# Side-chain replacements in a minibinder for a lipocalin-like protein

The target is a lipocalin-like domain-containing protein from Bacteroidales. Its binding site combines several strands with neighbouring loops and short helical segments, and the binder is an 86-residue miniprotein. All structures and effects on binding described here are a model's estimates, and none has been measured.

Target sequence: MKKFLCFSLILLAFACASDPQKEMEKTIVGEWCNPYTYQSTGELKGFHFKKGGDCEAINIPSLELKSWEIKDGYLIVKGQEVAEDGTKEVYETKERIGLLTRDSLSLVVQEANPRLAFLYINAKKLKK

Starting binder: SIQKMVRLLVDEVEEHLKEKGLDDDDDIKAAFIFFADDNILVIVGLKDGEFIVYNLYPDGTITIEETDDPILNEIIKLYEEDKKAQ

Structure prediction before any mutation:
């Protein structure tokens, strides 16, 4: 009885010891697009987060993105913003991940208002 | 910069919501920021099914409109259905 109970507790500990950050890193890989722009114009605008930490902007020519990472529940995106005159400025965001599922990504701007968030929908979902 | 413009718009939205007496979470169903082609916008979904839409344009102009556009309702539904399935 005690040996059986101890084995069951160990098994539960393994099941509960999943790495939430590793799961978020797997889930966020893909194309995440602005549902408002898609519904209004049919254009896909957003971000492509690649396995390994590279990222690209989708149809946002002023953004030359380089990398993404997730740390402590925050999404950190780095790159450059390109002005109309060609001047480049550092682009770096750190936004708390609110919702991250296969279909939805919300990013809370922590300094502004926690009830306000950017919303992106997975491009595969939008195109259905 | 994009970040500066986002901050300007968010500050205006918060100020306008306070002036309207809509600064309680119970009054607002959802609030989202989007980048559009020529502007940045915030949609604020109210409990009665109406929306307040704020737009910030490159020249610094901010517009405020009330609407019941069904596209905005569909966006909120997508988010809420996904959240409940979590």
């Amino acid at each position: 009885m005690k040996k059986f109970l101890c084995f069951s507790l160990i098994l539960l500990a393994f099941a509960c010891a999943s790495d939430p950050q590793k799961e978020m890193e797997k889930t966020i890989v893909g194309e995440w697009c602005n549902p408002y722009t898609y519904q209004s114009t049919g254009e896909l605008k957003g971000f492509h987060f690649k396995k390994g930490g590279d990222c690209e902007a989708i149809n946002i020519p002023s953004l030359e993105l380089k990398s993404w990472e997730i740390k402590d529940g925050y999404l950190i995106v780095k790159g450059q913003e390109v002005a109309e005159d060609g001047t480049k400025e550092v682009y770096e965001t750190k936004e708390r991940i609110g919702l991250l599922t296969r279909d939805s990504l919300s990013l809370v701007v922590q300094e502004a208002n926690p009830r306000l968030a950017f919303l992106y929908i997975n491009a595969k979902k939008l195109k259905k | 910069s994009i970040q500066k413009m986002v901050r300007l718009l968010v500050d205006e939205v918060e100020e306008h919501l306070k002036e309207k007496g809509l600064d309680d979470d119970d009054d607002i169903k959802a609030a989202f920021i989007f980048f559009a082609d020529d502007n940045i916008l915030v949609i604020v979904g109210l409990k009665d099914g109406e929306f307040i839409v704020y737009n910030l344009y490159p020249d610094g102009t901010i517009t405020i409109e009330e609407t019941d556009d069904p596209i905005l309702n569909e966006i909120i539904k997508l988010y809420e259905e996904d959240k409940k399935a979590q």

Replacements always refer to the binder, and each trial modifies, and is compared with, the best design so far.

## Trial 1. Positions 2, 41 and 79

Together, I2V, L41A and Y79W are predicted to weaken binding. Shortening position 2, in the first helix, removes contacts with target Leu63 and Glu81. In the second helix, tryptophan keeps tyrosine's contact with target Leu119 but loses Leu99, while Ala41, on the second strand, still meets target Tyr36. Lost packing is a plausible cause, and the starting design stays.

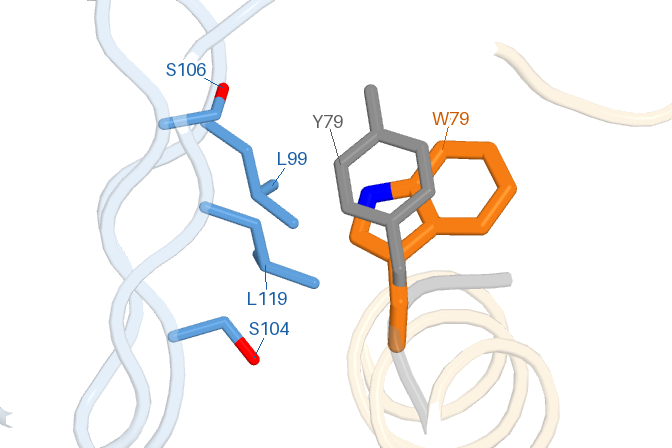
Y79W beside target Leu99 and Leu119, with the old side chain gray, the new one orange and target residues blue. Each close-up shows one of several predicted models, with close polar atoms joined by dashes; the text goes by what most predictions agree on, which may be fewer bonds.

## Trial 2. Positions 14, 41 and 75

The combination E14I, L41M and I75V is predicted to strengthen binding. At position 14, in the first helix, a hydrogen bond to target Asn113 gives way to packing against it. Met41 still meets target Tyr36, and Val75, in the second helix, retains Pro35 and Tyr36. Binder Ile33 also gains packing on target Val109 and Ala117. A closer nonpolar fit may be responsible, although no single replacement can be credited. All three are carried forward.

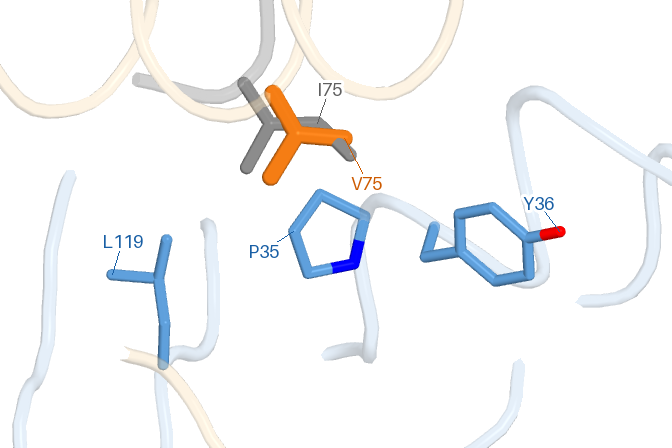
I75V with target Pro35, Tyr36 and Leu119.

## Trial 3. Positions 34, 37 and 75

Weaker binding is predicted for F34L, D37Y and V75M. Binder Phe34, on the first strand, lies against target Asn34, Pro35, Tyr36 and Leu119; leucine loses the proline and tyrosine. Met75 keeps valine's partners, and loop residue 37 trades a nearby like charge, target Glu43, for packing on Thr41. Losing the ring may outweigh that relief.

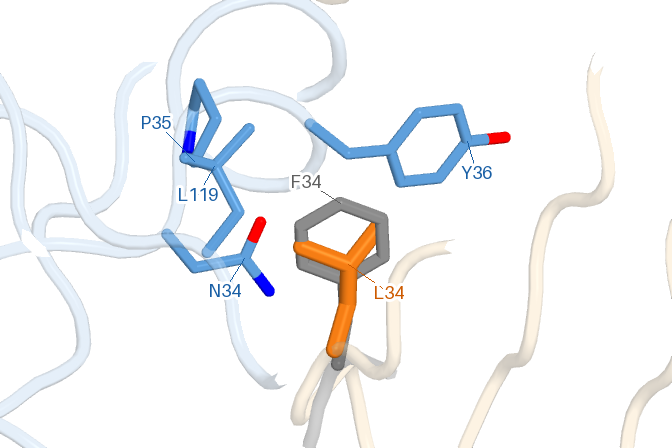
F34L with target Asn34, Pro35, Tyr36 and Leu119.

## Trial 4. Positions 31 and 34

Pairing A31F with F34L is predicted to weaken binding. Leu34 again misses target Tyr36. On the same strand, Phe31 adds contact with target Arg115 but lacks alanine's backbone hydrogen bond to Ala117, although another forms between binder Ile33 and target Leu119. Either replacement could be responsible.

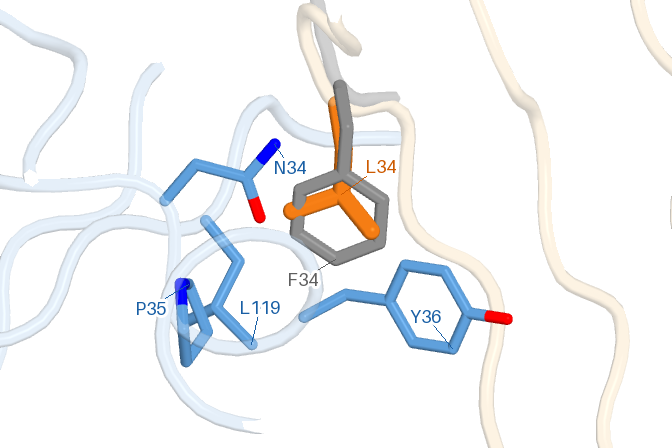
F34L, here paired with A31F, near target Pro35 and Tyr36.

## Trial 5. Positions 25, 37 and 78

With D25Y, D37Q and L78K, predicted binding weakens. Loop residue 25 exchanges its salt bridge to target Arg115 for packing and a backbone hydrogen bond, while Gln37 makes only marginal contact. In the second helix, Leu78 rests on target Ile121, whereas lysine merely brushes Gln39. Giving up both a charge pair and a hydrophobic contact probably costs binding.

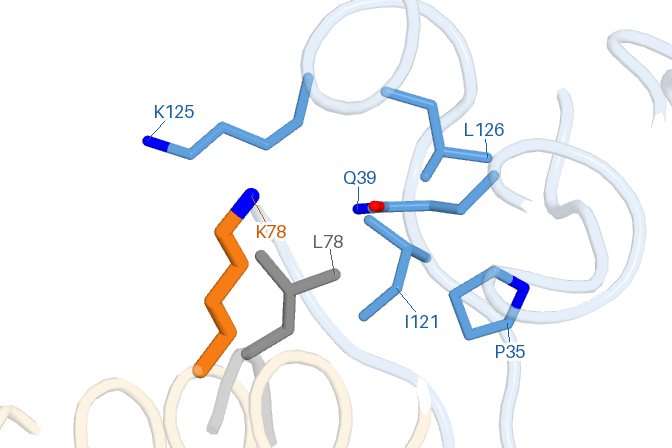
L78K with target Gln39, Ile121 and Lys125.

## Trial 6. Positions 34, 37 and 41

The replacements F34K, D37T and M41Q are predicted to weaken binding. Lys34 loses the ring's packing, Gln41 only grazes target Tyr36, and Thr37 finds no lasting partner. Polar side chains seem poorly suited to covering target Pro35, Tyr36 and Leu119.

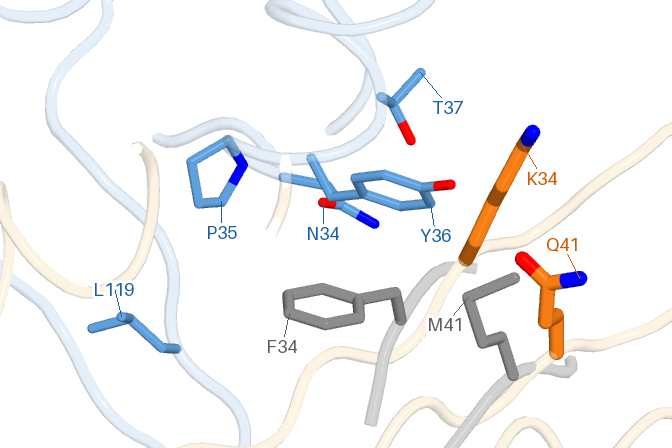
F34K and M41Q with target Pro35, Tyr36 and Leu119.

## Trial 7. Positions 32, 36 and 72

F32I, A36M and L72F leave predicted binding essentially unchanged. Ile32, on the first strand, keeps target Leu119, and Phe72, in the second helix, keeps Tyr36. Loop residue Met36 reaches target Tyr36 and Thr37 where alanine made little contact, but binder Phe34 loses Leu119. These hydrophobic exchanges appear tolerated, but are not kept.

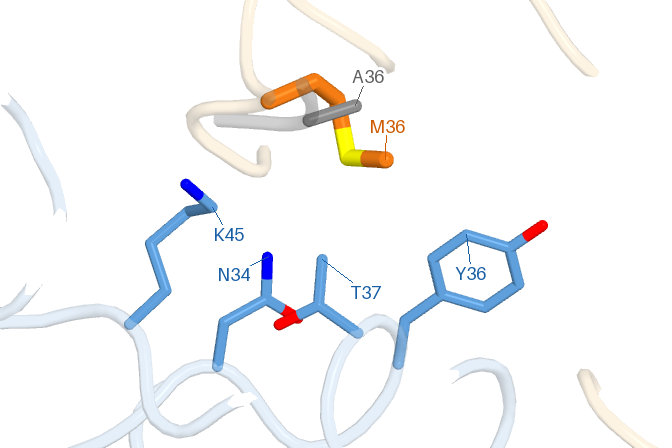
A36M with target Tyr36 and Thr37.

## Trial 8. Positions 31 and 82

Combining A31I with D82N is predicted to weaken binding. Ile31 preserves the backbone bond to target Ala117 and adds packing on Arg115. In the second helix, Asp82 hydrogen-bonds to target Thr101 and Ser104, and asparagine loses these bonds. They may be worth more than removing the like charge beside target Asp103, though bulk at position 31 could also contribute.

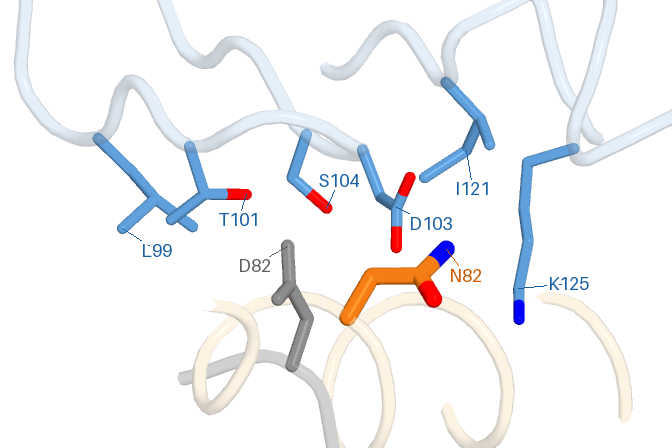
D82N with target Thr101, Asp103 and Ser104.

## Trial 9. Positions 2 and 11

Little change in binding is predicted for I2K and D11H, and neither is retained. Lys2 keeps isoleucine's contacts with target Leu63 and Glu81, presumably through its long aliphatic stem, and adds a hydrogen bond to Ser62. Further along the first helix, His11 gives up only a faint contact with target Gln110.

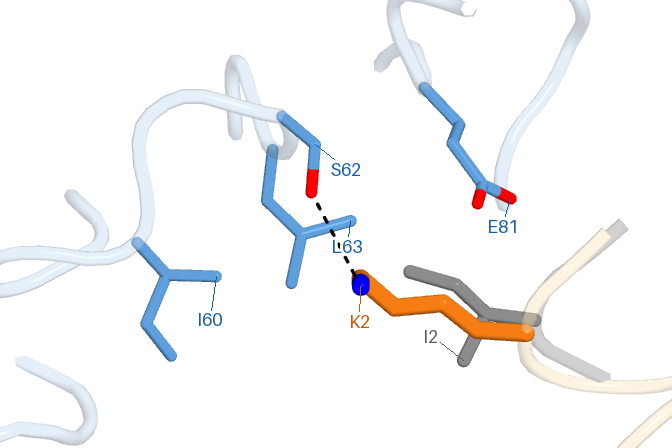
I2K with target Ser62, Leu63 and Glu81.

## Trial 10. Positions 32 and 72

Binding is predicted to weaken with F32Y and L72A. Tyr32 packs on target Leu119 as phenylalanine does, but Ala72 scarcely reaches Tyr36. Since leucine and phenylalanine at position 72 both cover that ring, the smaller side chain is a likely cause, although the added hydroxyl at 32 cannot be excluded.

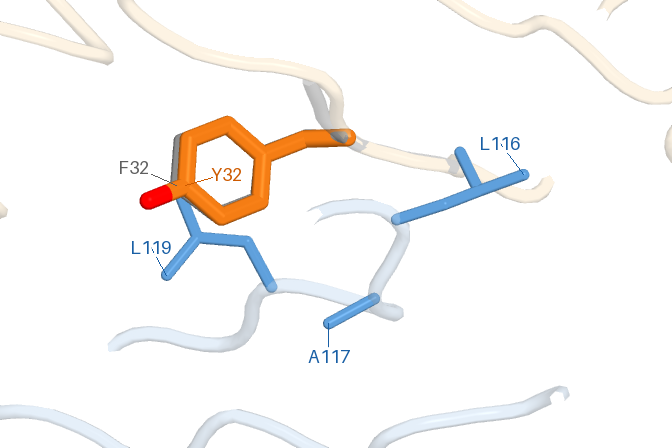
F32Y with target Leu116, Ala117 and Leu119.

## Trial 11. Positions 25 and 33

D25E and I33T are predicted to weaken binding substantially. Despite its charge, Glu25 loses the salt bridge to target Arg115. On the first strand, Ile33 packs against target Val109, Leu116, Ala117 and Phe118, while threonine keeps only Phe118. Backbone bonds from binder positions 31 and 33 to target Ala117 also disappear, suggesting that the smaller, polar residue loosens the pairing of binder and target strands.

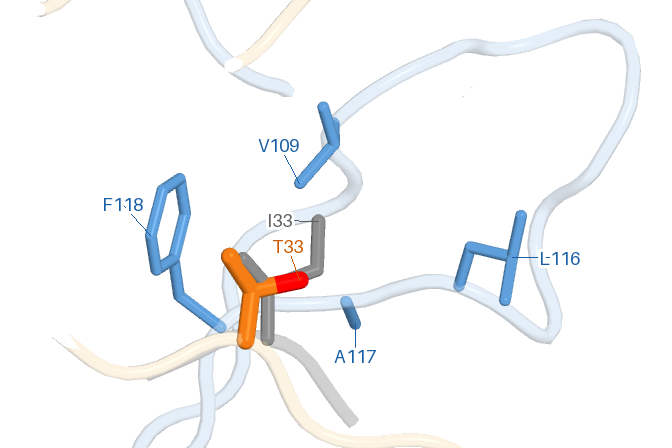
I33T with target Val109, Leu116, Ala117 and Phe118.

## Trial 12. Positions 6, 14 and 36

Predicted binding holds about level with V6A, I14K and A36I, which are not adopted. Ala6, in the first helix, retains target Phe118 and adds Val109; Lys14 still packs on Asn113; and Ile36 reaches Tyr36. Binder Ile2 loses target Glu81 and Ala31 loses its backbone bond, so gains and losses may cancel.

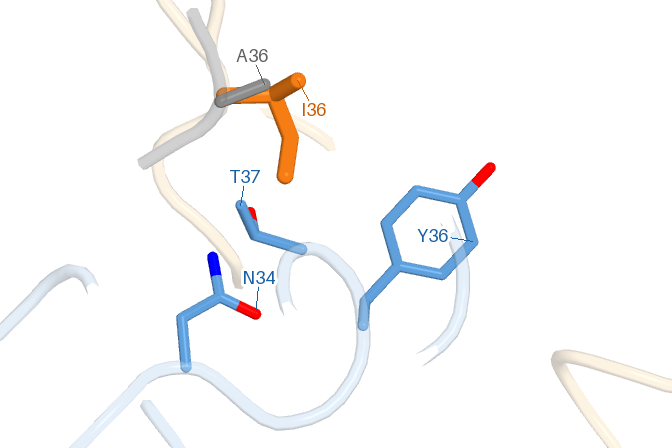
A36I with target Asn34, Tyr36 and Thr37.

## Trial 13. Positions 10 and 86

A large weakening of binding is predicted for V10Y with Q86T. Val10, in the first helix, touches target Leu116; tyrosine adds Val109, Asn113 and Gln110, hydrogen-bonding to the last. Terminal Thr86 keeps target Thr101. These contacts do not explain the decline, though the large ring might crowd binder Ile33, which loses packing on target Ala117.

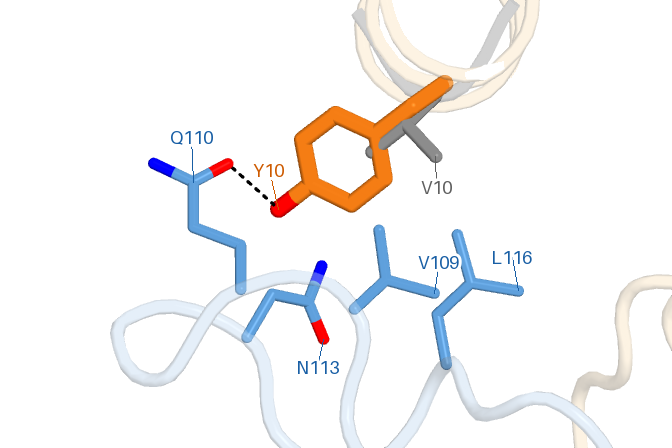
V10Y with target Val109, Gln110, Asn113 and Leu116.

## Trial 14. Positions 3 and 7

Introducing Q3M and R7M is predicted to strengthen binding. Both lie in the first helix. Met3 packs on target Tyr91 and Thr93 as glutamine does, while Met7 reaches Val109 and Gln110, where arginine has no stable contact. Flexible nonpolar side chains plausibly extend the buried surface, though their separate contributions are unknown. Both join the best design so far.

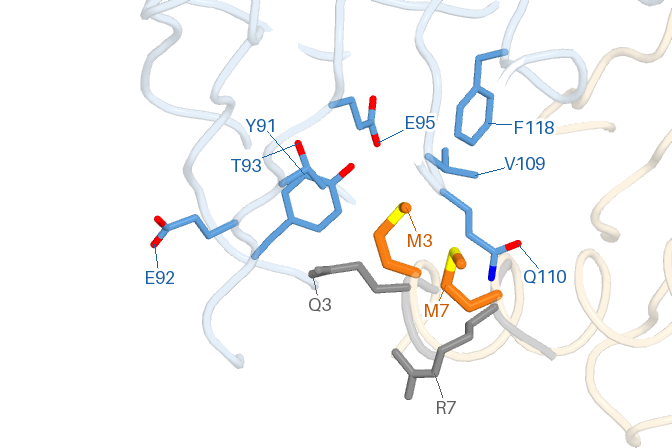
Q3M and R7M with target Tyr91, Thr93, Val109 and Gln110.

## Trial 15. Positions 34 and 37

F34Y together with D37R is predicted to weaken binding markedly. Tyr34 keeps all of phenylalanine's partners, and Arg37 only skims target Thr41, Glu43 and Lys45. Binder Ile33 and Leu78 lose target Leu116 and Ile121, respectively. The contacts scarcely explain so large an effect; burying a hydroxyl, or placing positive charge near target Lys45, may be costly.

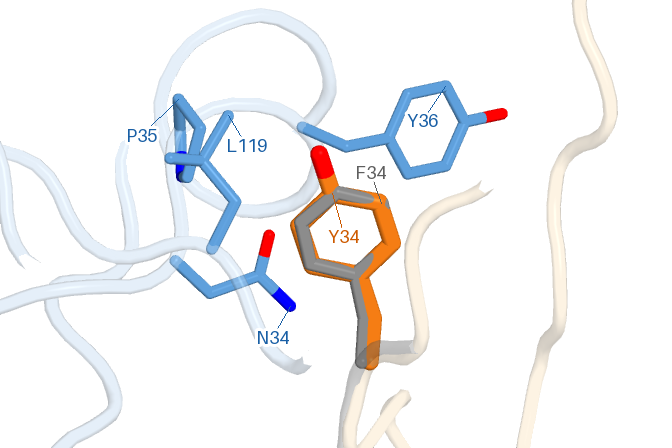
F34Y with target Asn34, Pro35, Tyr36 and Leu119.

## Trial 16. Positions 14 and 41

The pair I14F and M41L is predicted to weaken binding. Phe14 keeps target Asn113 and adds Leu116, and the restored Leu41 still meets Tyr36. Binder Met3 loses target Tyr91, but Asp37 gains a salt bridge to Lys45, so the contacts offer no clear explanation.

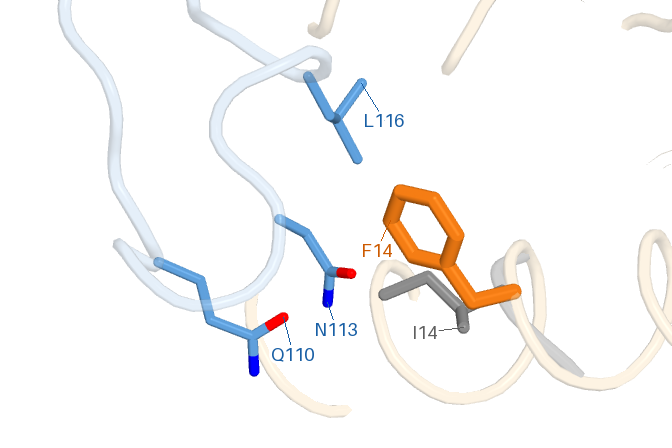
I14F with target Gln110, Asn113 and Leu116.

## Trial 17. Positions 12, 28 and 36

For E12A, I28F and A36L, predicted binding is much the same. Position 12, in the first helix, has no steady target contact either way. In the loops, Phe28 engages target Arg115 more fully than isoleucine and Leu36 reaches Tyr36, while binder Ile71 loses target Gln39. The added contacts bring no evident benefit, and the replacements are set aside.

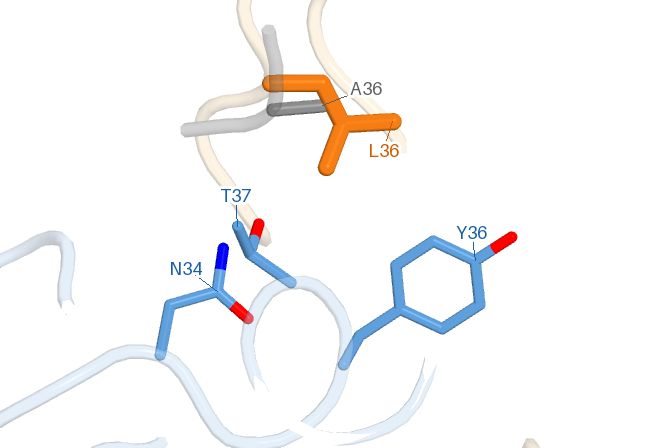
A36L with target Asn34, Tyr36 and Thr37.

## The resulting design

The best design overall comes from trial 14 and carries Q3M, R7M, E14I, L41M and I75V. It is predicted to bind more strongly than the start, with a confidently modelled interface.

Final binder: SIMKMVMLLVDEVIEHLKEKGLDDDDDIKAAFIFFADDNIMVIVGLKDGEFIVYNLYPDGTITIEETDDPILNEVIKLYEEDKKAQ

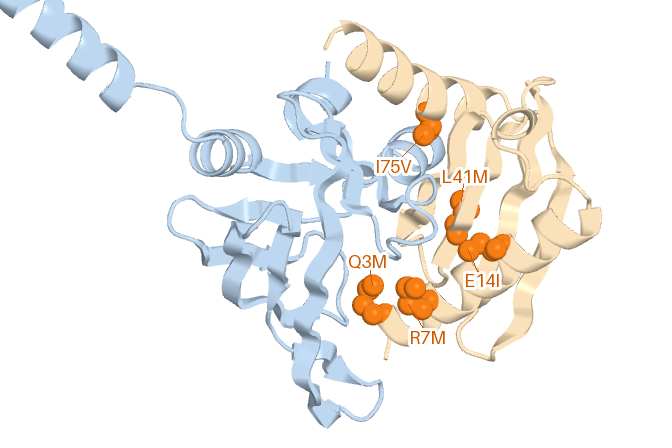
The final complex, with the target pale blue, the binder pale orange and side chains that differ from the start as orange spheres.

## What the target wants from a binder

Because replacements came in groups, preferences at individual positions remain inferences. The predictions favor a binder strand paired with target Ala117, with small Ala31, hydrophobic Ile33 against target Val109, Leu116 and Phe118, and Phe34 over target Pro35, Tyr36 and Leu119. Around it, they favor nonpolar side chains at binder positions 41, 72 and 75 on target Tyr36, Leu78 on target Ile121, and Tyr79 on target Leu99 and Leu119. The first helix fares best with methionines at 3 and 7 and compact Val10. Binder Asp25 pairs with target Arg115, and Asp82 hydrogen-bonds to target Thr101 and Ser104.

The predictions argue against polar residues at binder positions 33, 34 and 78, rings at 10, 14 and 31, and shrinking position 72. Extra bulk at 36 brings no apparent gain, and every trial replacing Asp37 weakens predicted binding, despite the like charge nearby.